# Editing an antibody Fv against a TonB C-terminal domain-containing protein

The target is a TonB C-terminal domain-containing protein from Betaproteobacteria.

Target sequence: MGRQLDEEAARRAEEQATRERSPSASSFRRARLFGRTDPNAQLVLYAEAWTRKIHFNTPFDTVRELVKQPHTQPIVTVAIRRDGSVESVTIVRSSGLPALDDAIRRIVHSQTPYLPFQPALAREFDVIEIRRTWHFDSAIRLY

Starting Fv, with heavy and light chains each numbered sequentially: VH: QVQLQESGPGLVKPSETLSLTCTVSGFSVSDNPLHWVRQAPGKGLEWLGVIWFGVLTYYNTPFTSRLTISVDTSKNQFSLKLSSVTAADTAVYYCARRRHTLIQHWGQGTLVTVSS VL: EIVLTQSPDFQSVTPKEKVTITCRASQSVGTNLHWYQQKPDQSPKLLIKHASTLLSGIPSRFSGSGSGTDFTLTINSLEAEDAATYYCQQNKQMPLTFGQGTKLEIK

All structures and binding changes here come from computational predictions, not from measurements.

## Heavy CDR3 and the target loop around Thr112

Step 1 is heavy Thr101Asn. The starting threonine only grazes target Ser110, Gln111 and Thr112. The edit is predicted to make the binder far stickier toward the target. Asn101 hydrogen-bonds to target Lys53 and to the backbone of Ser110 and Thr112, and it rests against Gln111. Its amide can both donate and accept hydrogen bonds, which probably lets it tie these two stretches of the target together. That seems to outweigh the loss of a hydrogen bond from heavy His100 to the backbone of target Asn57. This variant becomes the reference, the design that edits are made on and compared with.

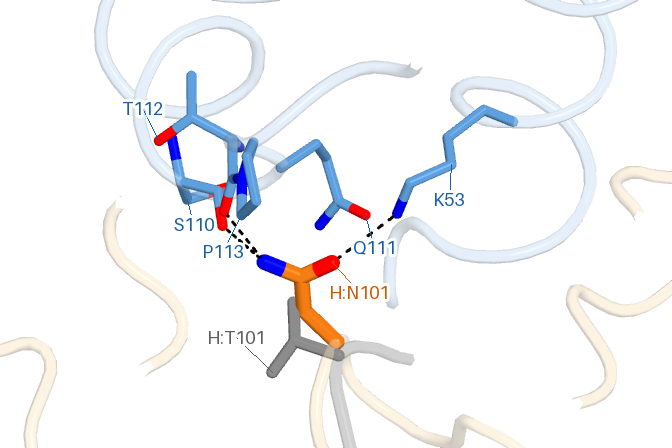
Heavy Thr101Asn, with the old side chain in gray, the new one in orange, and target Lys53, Ser110, Gln111, Thr112 and Pro113 in blue. Only one of the repeated predictions is pictured each time, with dashes for its possible hydrogen bonds; the description keeps to bonds found in a majority of the models.

## Heavy CDR2 and the surrounding loops

Step 2 is heavy Leu56Trp. The leucine nestles among target Leu45, Tyr46, Ala49, Leu115 and Gln118. Modelled in complex with the target, the variant appears to be a far weaker binder than the reference. Tryptophan keeps only Ala49 and Leu115 of those partners, and the backbone hydrogen bond from heavy Thr57 to target Gln118 disappears. A new contact between light Asn91 and target Pro113 does not compensate. The rigid indole is probably too bulky for a largely hydrophobic patch that leucine fits well, and Leu56 stays.

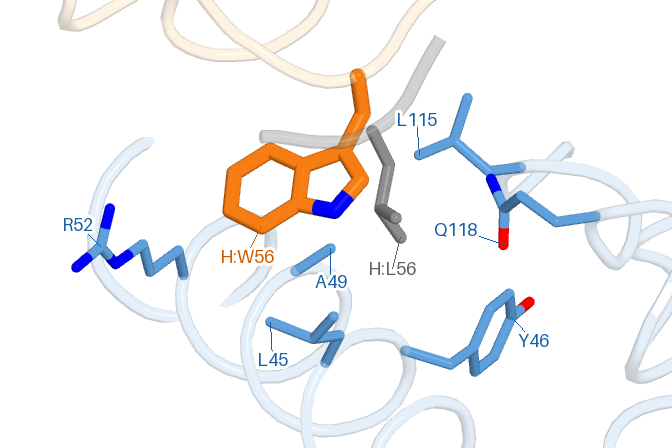
Heavy Leu56Trp beside target Leu45, Tyr46, Ala49, Arg52, Leu115 and Gln118.

Step 3 combines heavy Ser30Pro in CDR1 with heavy Val50Tyr and Phe53Tyr in CDR2. Ser30 makes a backbone hydrogen bond to target Arg52, Val50 brushes target Leu115, and Phe53 lies against target Ala49, Arg52 and Lys53. With these edits in place, predicted binding is far weaker than for the reference. The variant cannot be placed reliably on the target, so there are no new contacts to interpret. Proline may distort its loop, or either tyrosine may crowd the interface, but the effects cannot be separated. None of the edits is kept.

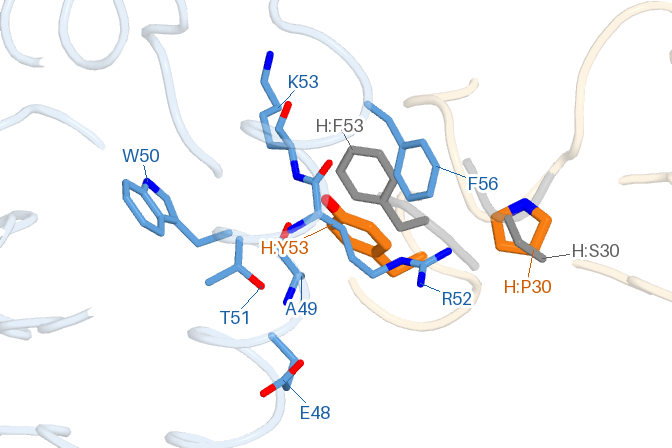
Heavy Phe53Tyr and Ser30Pro, laid onto the earlier design's pose, near target Ala49, Arg52, Lys53 and Phe56.

Step 4 combines heavy Tyr58Ser, heavy Asn101Tyr and light Gln93Glu. Tyr58, in CDR2, covers target Leu115 and Pro116, while Asn101 holds the hydrogen bonds from step 1. Gln93, in light CDR3, just reaches target Pro113. The variant's computed interaction loses a great deal of strength against the reference, and its bound arrangement is too uncertain to read. Serine gives up an aromatic surface and tyrosine cannot reproduce the compact amide of Asn101. Both are plausible costs, though neither is tested alone. The reference is unchanged.

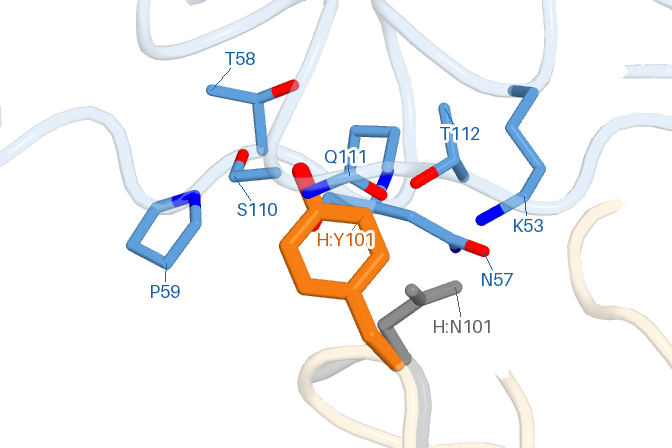
Heavy Asn101Tyr, laid onto the earlier design's pose, among target Lys53, Asn57, Pro59, Ser110, Gln111 and Thr112.

## The heavy and light CDR3 loops

Step 5 is heavy Arg98Leu. The arginine sits close to target Lys53, which is also positively charged. The edit is predicted to help binding. Leu98 makes only glancing contact with target Lys53 and Asn57, so the gain probably comes from relieving repulsion more than from new packing. Removing an unfavorable interaction can be useful even when the replacement adds little of its own. Leu98 joins Asn101 in the reference.

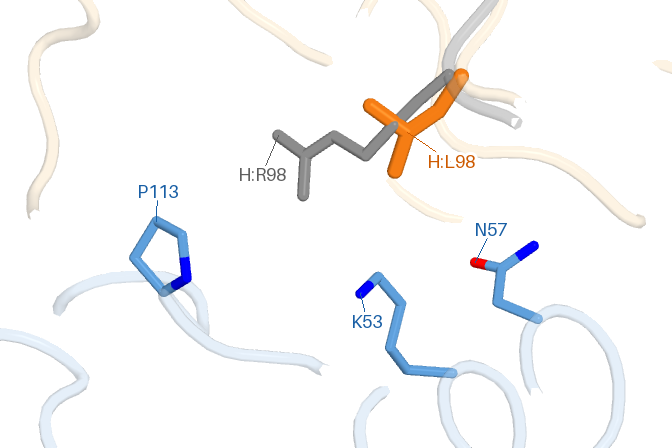
Heavy Arg98Leu with target Lys53, Asn57 and Pro113.

Step 6 is light Asn91Gln. The asparagine skims target Thr112 and Pro113. In the prediction, the edit leaves the binder about as sticky as the reference. The longer amide skims the same residues. Elsewhere, heavy Tyr58 picks up contact with target Leu115, heavy Arg99 hydrogen-bonds to the backbone of target Phe56, and heavy His100 makes a backbone hydrogen bond to target Asn57. These additions bring no clear benefit, so the contacts alone do not explain the outcome. Asn91 stays.

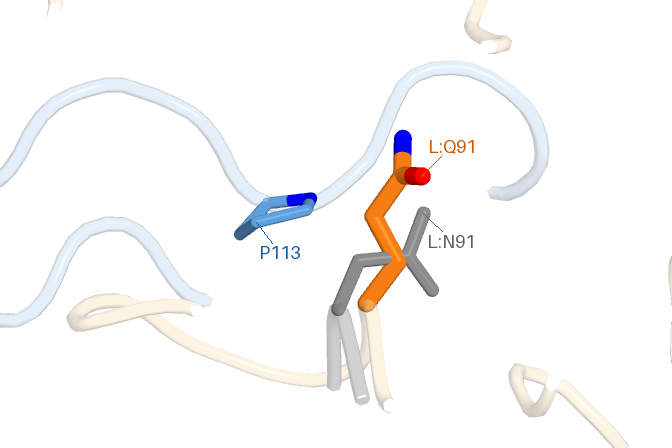
Light Asn91Gln next to target Pro113.

Step 7 is heavy His100Tyr. The histidine leans on target Pro59. The variant, modelled on the target, seems no different in strength from the reference. Tyr100 spreads across target Asn57, Thr58 and Pro59, and both it and heavy Asn101 make backbone hydrogen bonds to Asn57. Either ring may serve adequately beside the proline, although it is unclear why the wider contact earns nothing. The reference keeps His100 at this step.

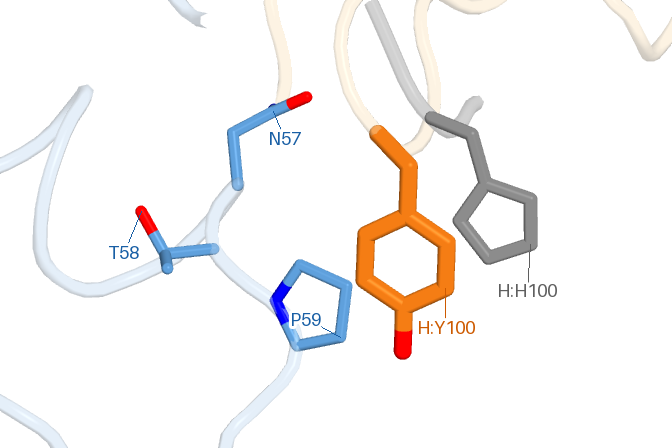
Heavy His100Tyr alongside target Asn57, Thr58 and Pro59.

## The heavy loops along the target helix

Step 8 combines heavy Pro33Ile in CDR1 with heavy Arg99Glu and His100Tyr in CDR3. Pro33 sits against target Lys53, Arg99 has no lasting contact with the target, and His100 rests on target Pro59. With the three edits in place, binding is predicted to be stronger than for the reference.

The contacts change too little to explain this: Ile33 still meets target Lys53, Tyr100 still meets target Pro59, and Glu99 only brushes target Asn57. Isoleucine may fit the lysine's hydrocarbon stem better, and glutamate may suit a helix that carries Arg52 and Lys53. His100Tyr made no clear difference alone, which points toward the other edits or the combination without singling one out. All three enter the reference.

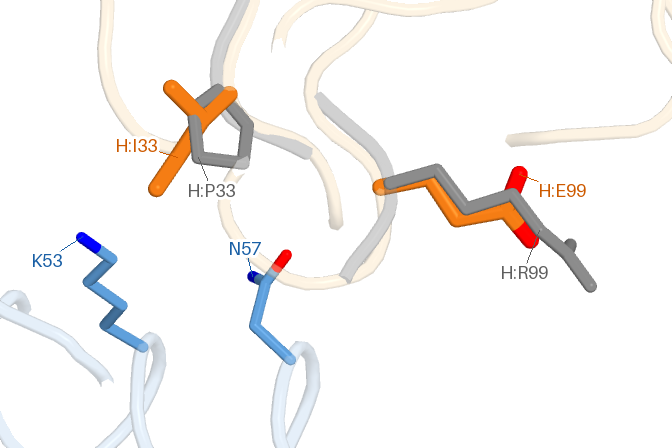
Heavy Pro33Ile and Arg99Glu near target Lys53 and Asn57, with the old binder laid onto the new pose.

Step 9 is heavy Ser30Gly. This CDR1 serine makes a backbone hydrogen bond to target Arg52. The variant's modelled interaction keeps roughly the strength of the reference. Glycine makes the same bond, which suggests that the serine side chain contributes little here. Ser30 is retained.

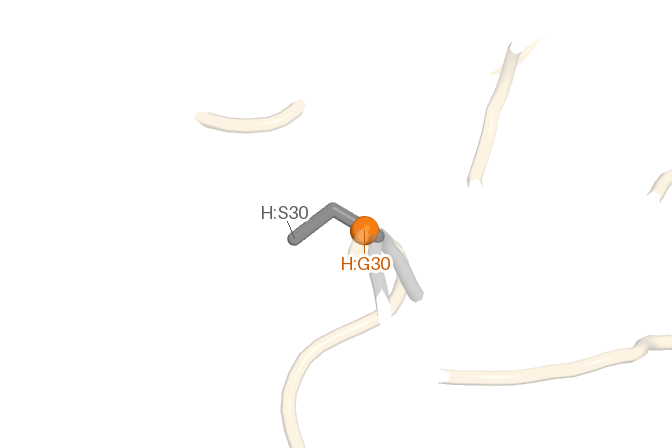
Heavy Ser30Gly, with no target residue close enough to be drawn.

Step 10 combines heavy Phe53Leu and Tyr58Arg in CDR2 with light Met94Ile in CDR3. Phe53 lies along target Ala49, Arg52, Lys53 and Phe56. Tyr58 rests on target Pro116, and Met94 covers target Leu115 and Pro116. Together, the edits are predicted to hurt binding severely.

The binder shifts on the target. Leu53 keeps target Ala49 and Arg52 but loses Lys53 and Phe56, Arg58 meets target Leu115 instead of Pro116, and Ile94 is left with a faint touch on target Pro116. Thinner hydrophobic coverage of both helix and loop is the likely cause, though no single edit can be blamed. All three are dropped.

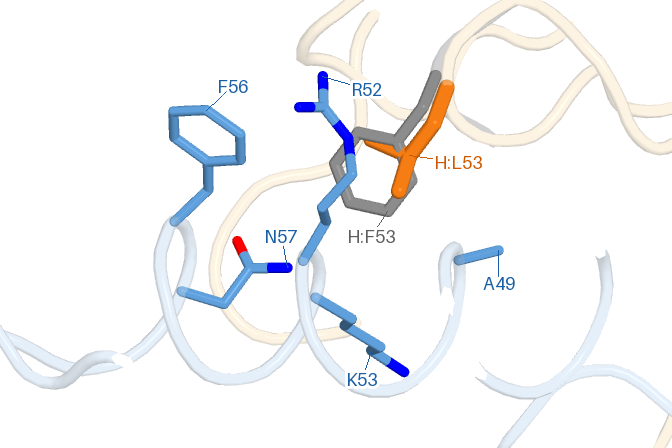
Heavy Phe53Leu facing target Ala49, Arg52, Lys53, Phe56 and Asn57.

Step 11 is heavy Asp31Pro, in CDR1. The aspartate forms a salt bridge with target Arg52 and lies against Phe56. The edit is expected to make the binder neither noticeably more nor less sticky. Proline keeps the Phe56 contact, but the salt bridge goes, as does the backbone hydrogen bond from heavy Ser30 to target Arg52. These polar links may be worth little because water competes for them, or proline's rigidity may offset their loss. Asp31 stays.

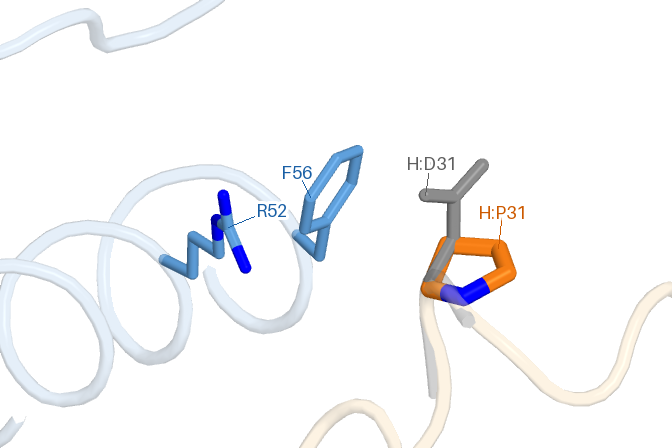
Heavy Asp31Pro with target Arg52 and Phe56.

## Around target Pro113, Pro59 and Asn57

Step 12 is light Gln93Ser, in CDR3. The glutamine makes marginal contact with target Pro113. With serine in place, computed binding is about the same as for the reference. Ser93 touches the proline just as lightly, so side-chain length seems to matter little between these two polar residues. The edit is not carried forward.

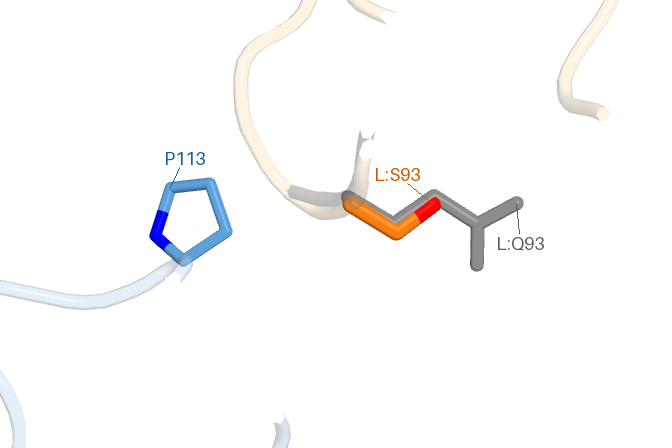
Light Gln93Ser beside target Pro113.

Step 13 is heavy Tyr100Gln, in CDR3. The tyrosine ring sits on target Pro59. The predicted interaction holds about the strength of the reference. Gln100 has no persistent contact with the target, so the ring's contact appears dispensable. This agrees with step 7, where histidine and tyrosine fare alike. Tyr100 remains.

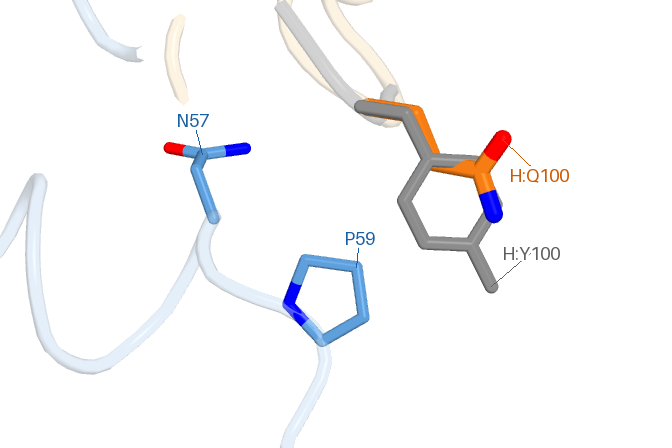
Heavy Tyr100Gln near target Asn57 and Pro59.

Step 14 combines heavy Glu99Tyr and Ile103Leu in CDR3 with light Leu55Glu in CDR2. Glu99 grazes target Asn57, while Ile103 and Leu55 do not consistently reach the target. The edits make no clear difference to predicted binding. Tyr99 also grazes target Asn57, and the other two positions remain disengaged. Heavy Tyr100 gains contact and a backbone hydrogen bond with target Asn57, again without benefit. Unless the edits offset one another, a negative charge at heavy position 99 is not essential. The reference stands.

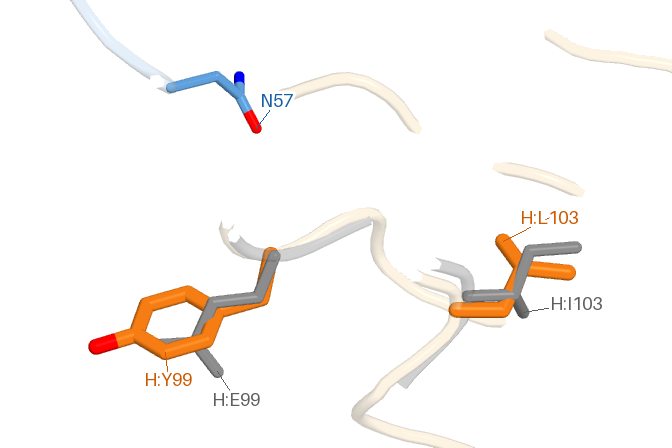
Heavy Glu99Tyr and Ile103Leu with target Asn57.

## The whole interface

The best design overall is the reference from step 8, which carries heavy Pro33Ile, Arg98Leu, Arg99Glu, His100Tyr and Thr101Asn with an unchanged light chain. It is predicted to bind far better than the start, and its interface is modelled with confidence.

Final sequence: VH: QVQLQESGPGLVKPSETLSLTCTVSGFSVSDNILHWVRQAPGKGLEWLGVIWFGVLTYYNTPFTSRLTISVDTSKNQFSLKLSSVTAADTAVYYCARLEYNLIQHWGQGTLVTVSS VL: EIVLTQSPDFQSVTPKEKVTITCRASQSVGTNLHWYQQKPDQSPKLLIKHASTLLSGIPSRFSGSGSGTDFTLTINSLEAEDAATYYCQQNKQMPLTFGQGTKLEIK

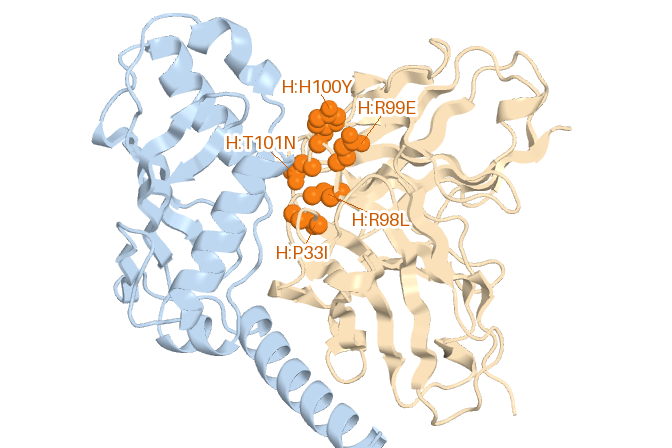
The whole final complex, with the target in pale blue, the binder in pale orange and the side chains that differ from the start as orange spheres.

The predictions favor a compact amide at heavy position 101, where asparagine links target Lys53 to the backbone of Ser110 and Thr112. Near the same lysine, they prefer uncharged leucine to arginine at heavy position 98. Heavy Ile33 also meets that lysine, but is supported only as part of a combination.

Around this polar center, the favored design uses well-fitted hydrophobic side chains. Heavy Leu56 fills the patch between target Leu45 and Leu115, while heavy Thr57 makes a backbone hydrogen bond to target Gln118. Heavy Phe53 and the unedited heavy Trp52 set aromatic rings against the target helix, and heavy Tyr58 and light Met94 cover the target loop around Pro116. The evidence for keeping Phe53, Tyr58 and Met94 comes from grouped edits. Heavy positions 30, 31 and 100 and light positions 91 and 93 tolerate the single edits tried.

The predictions argue against a positive charge beside target Lys53, an oversized ring at heavy position 56, and combinations that strip away the aromatic contacts or the Asn101 hydrogen bonds. Added contacts around target Asn57 bring no clear predicted gain by themselves.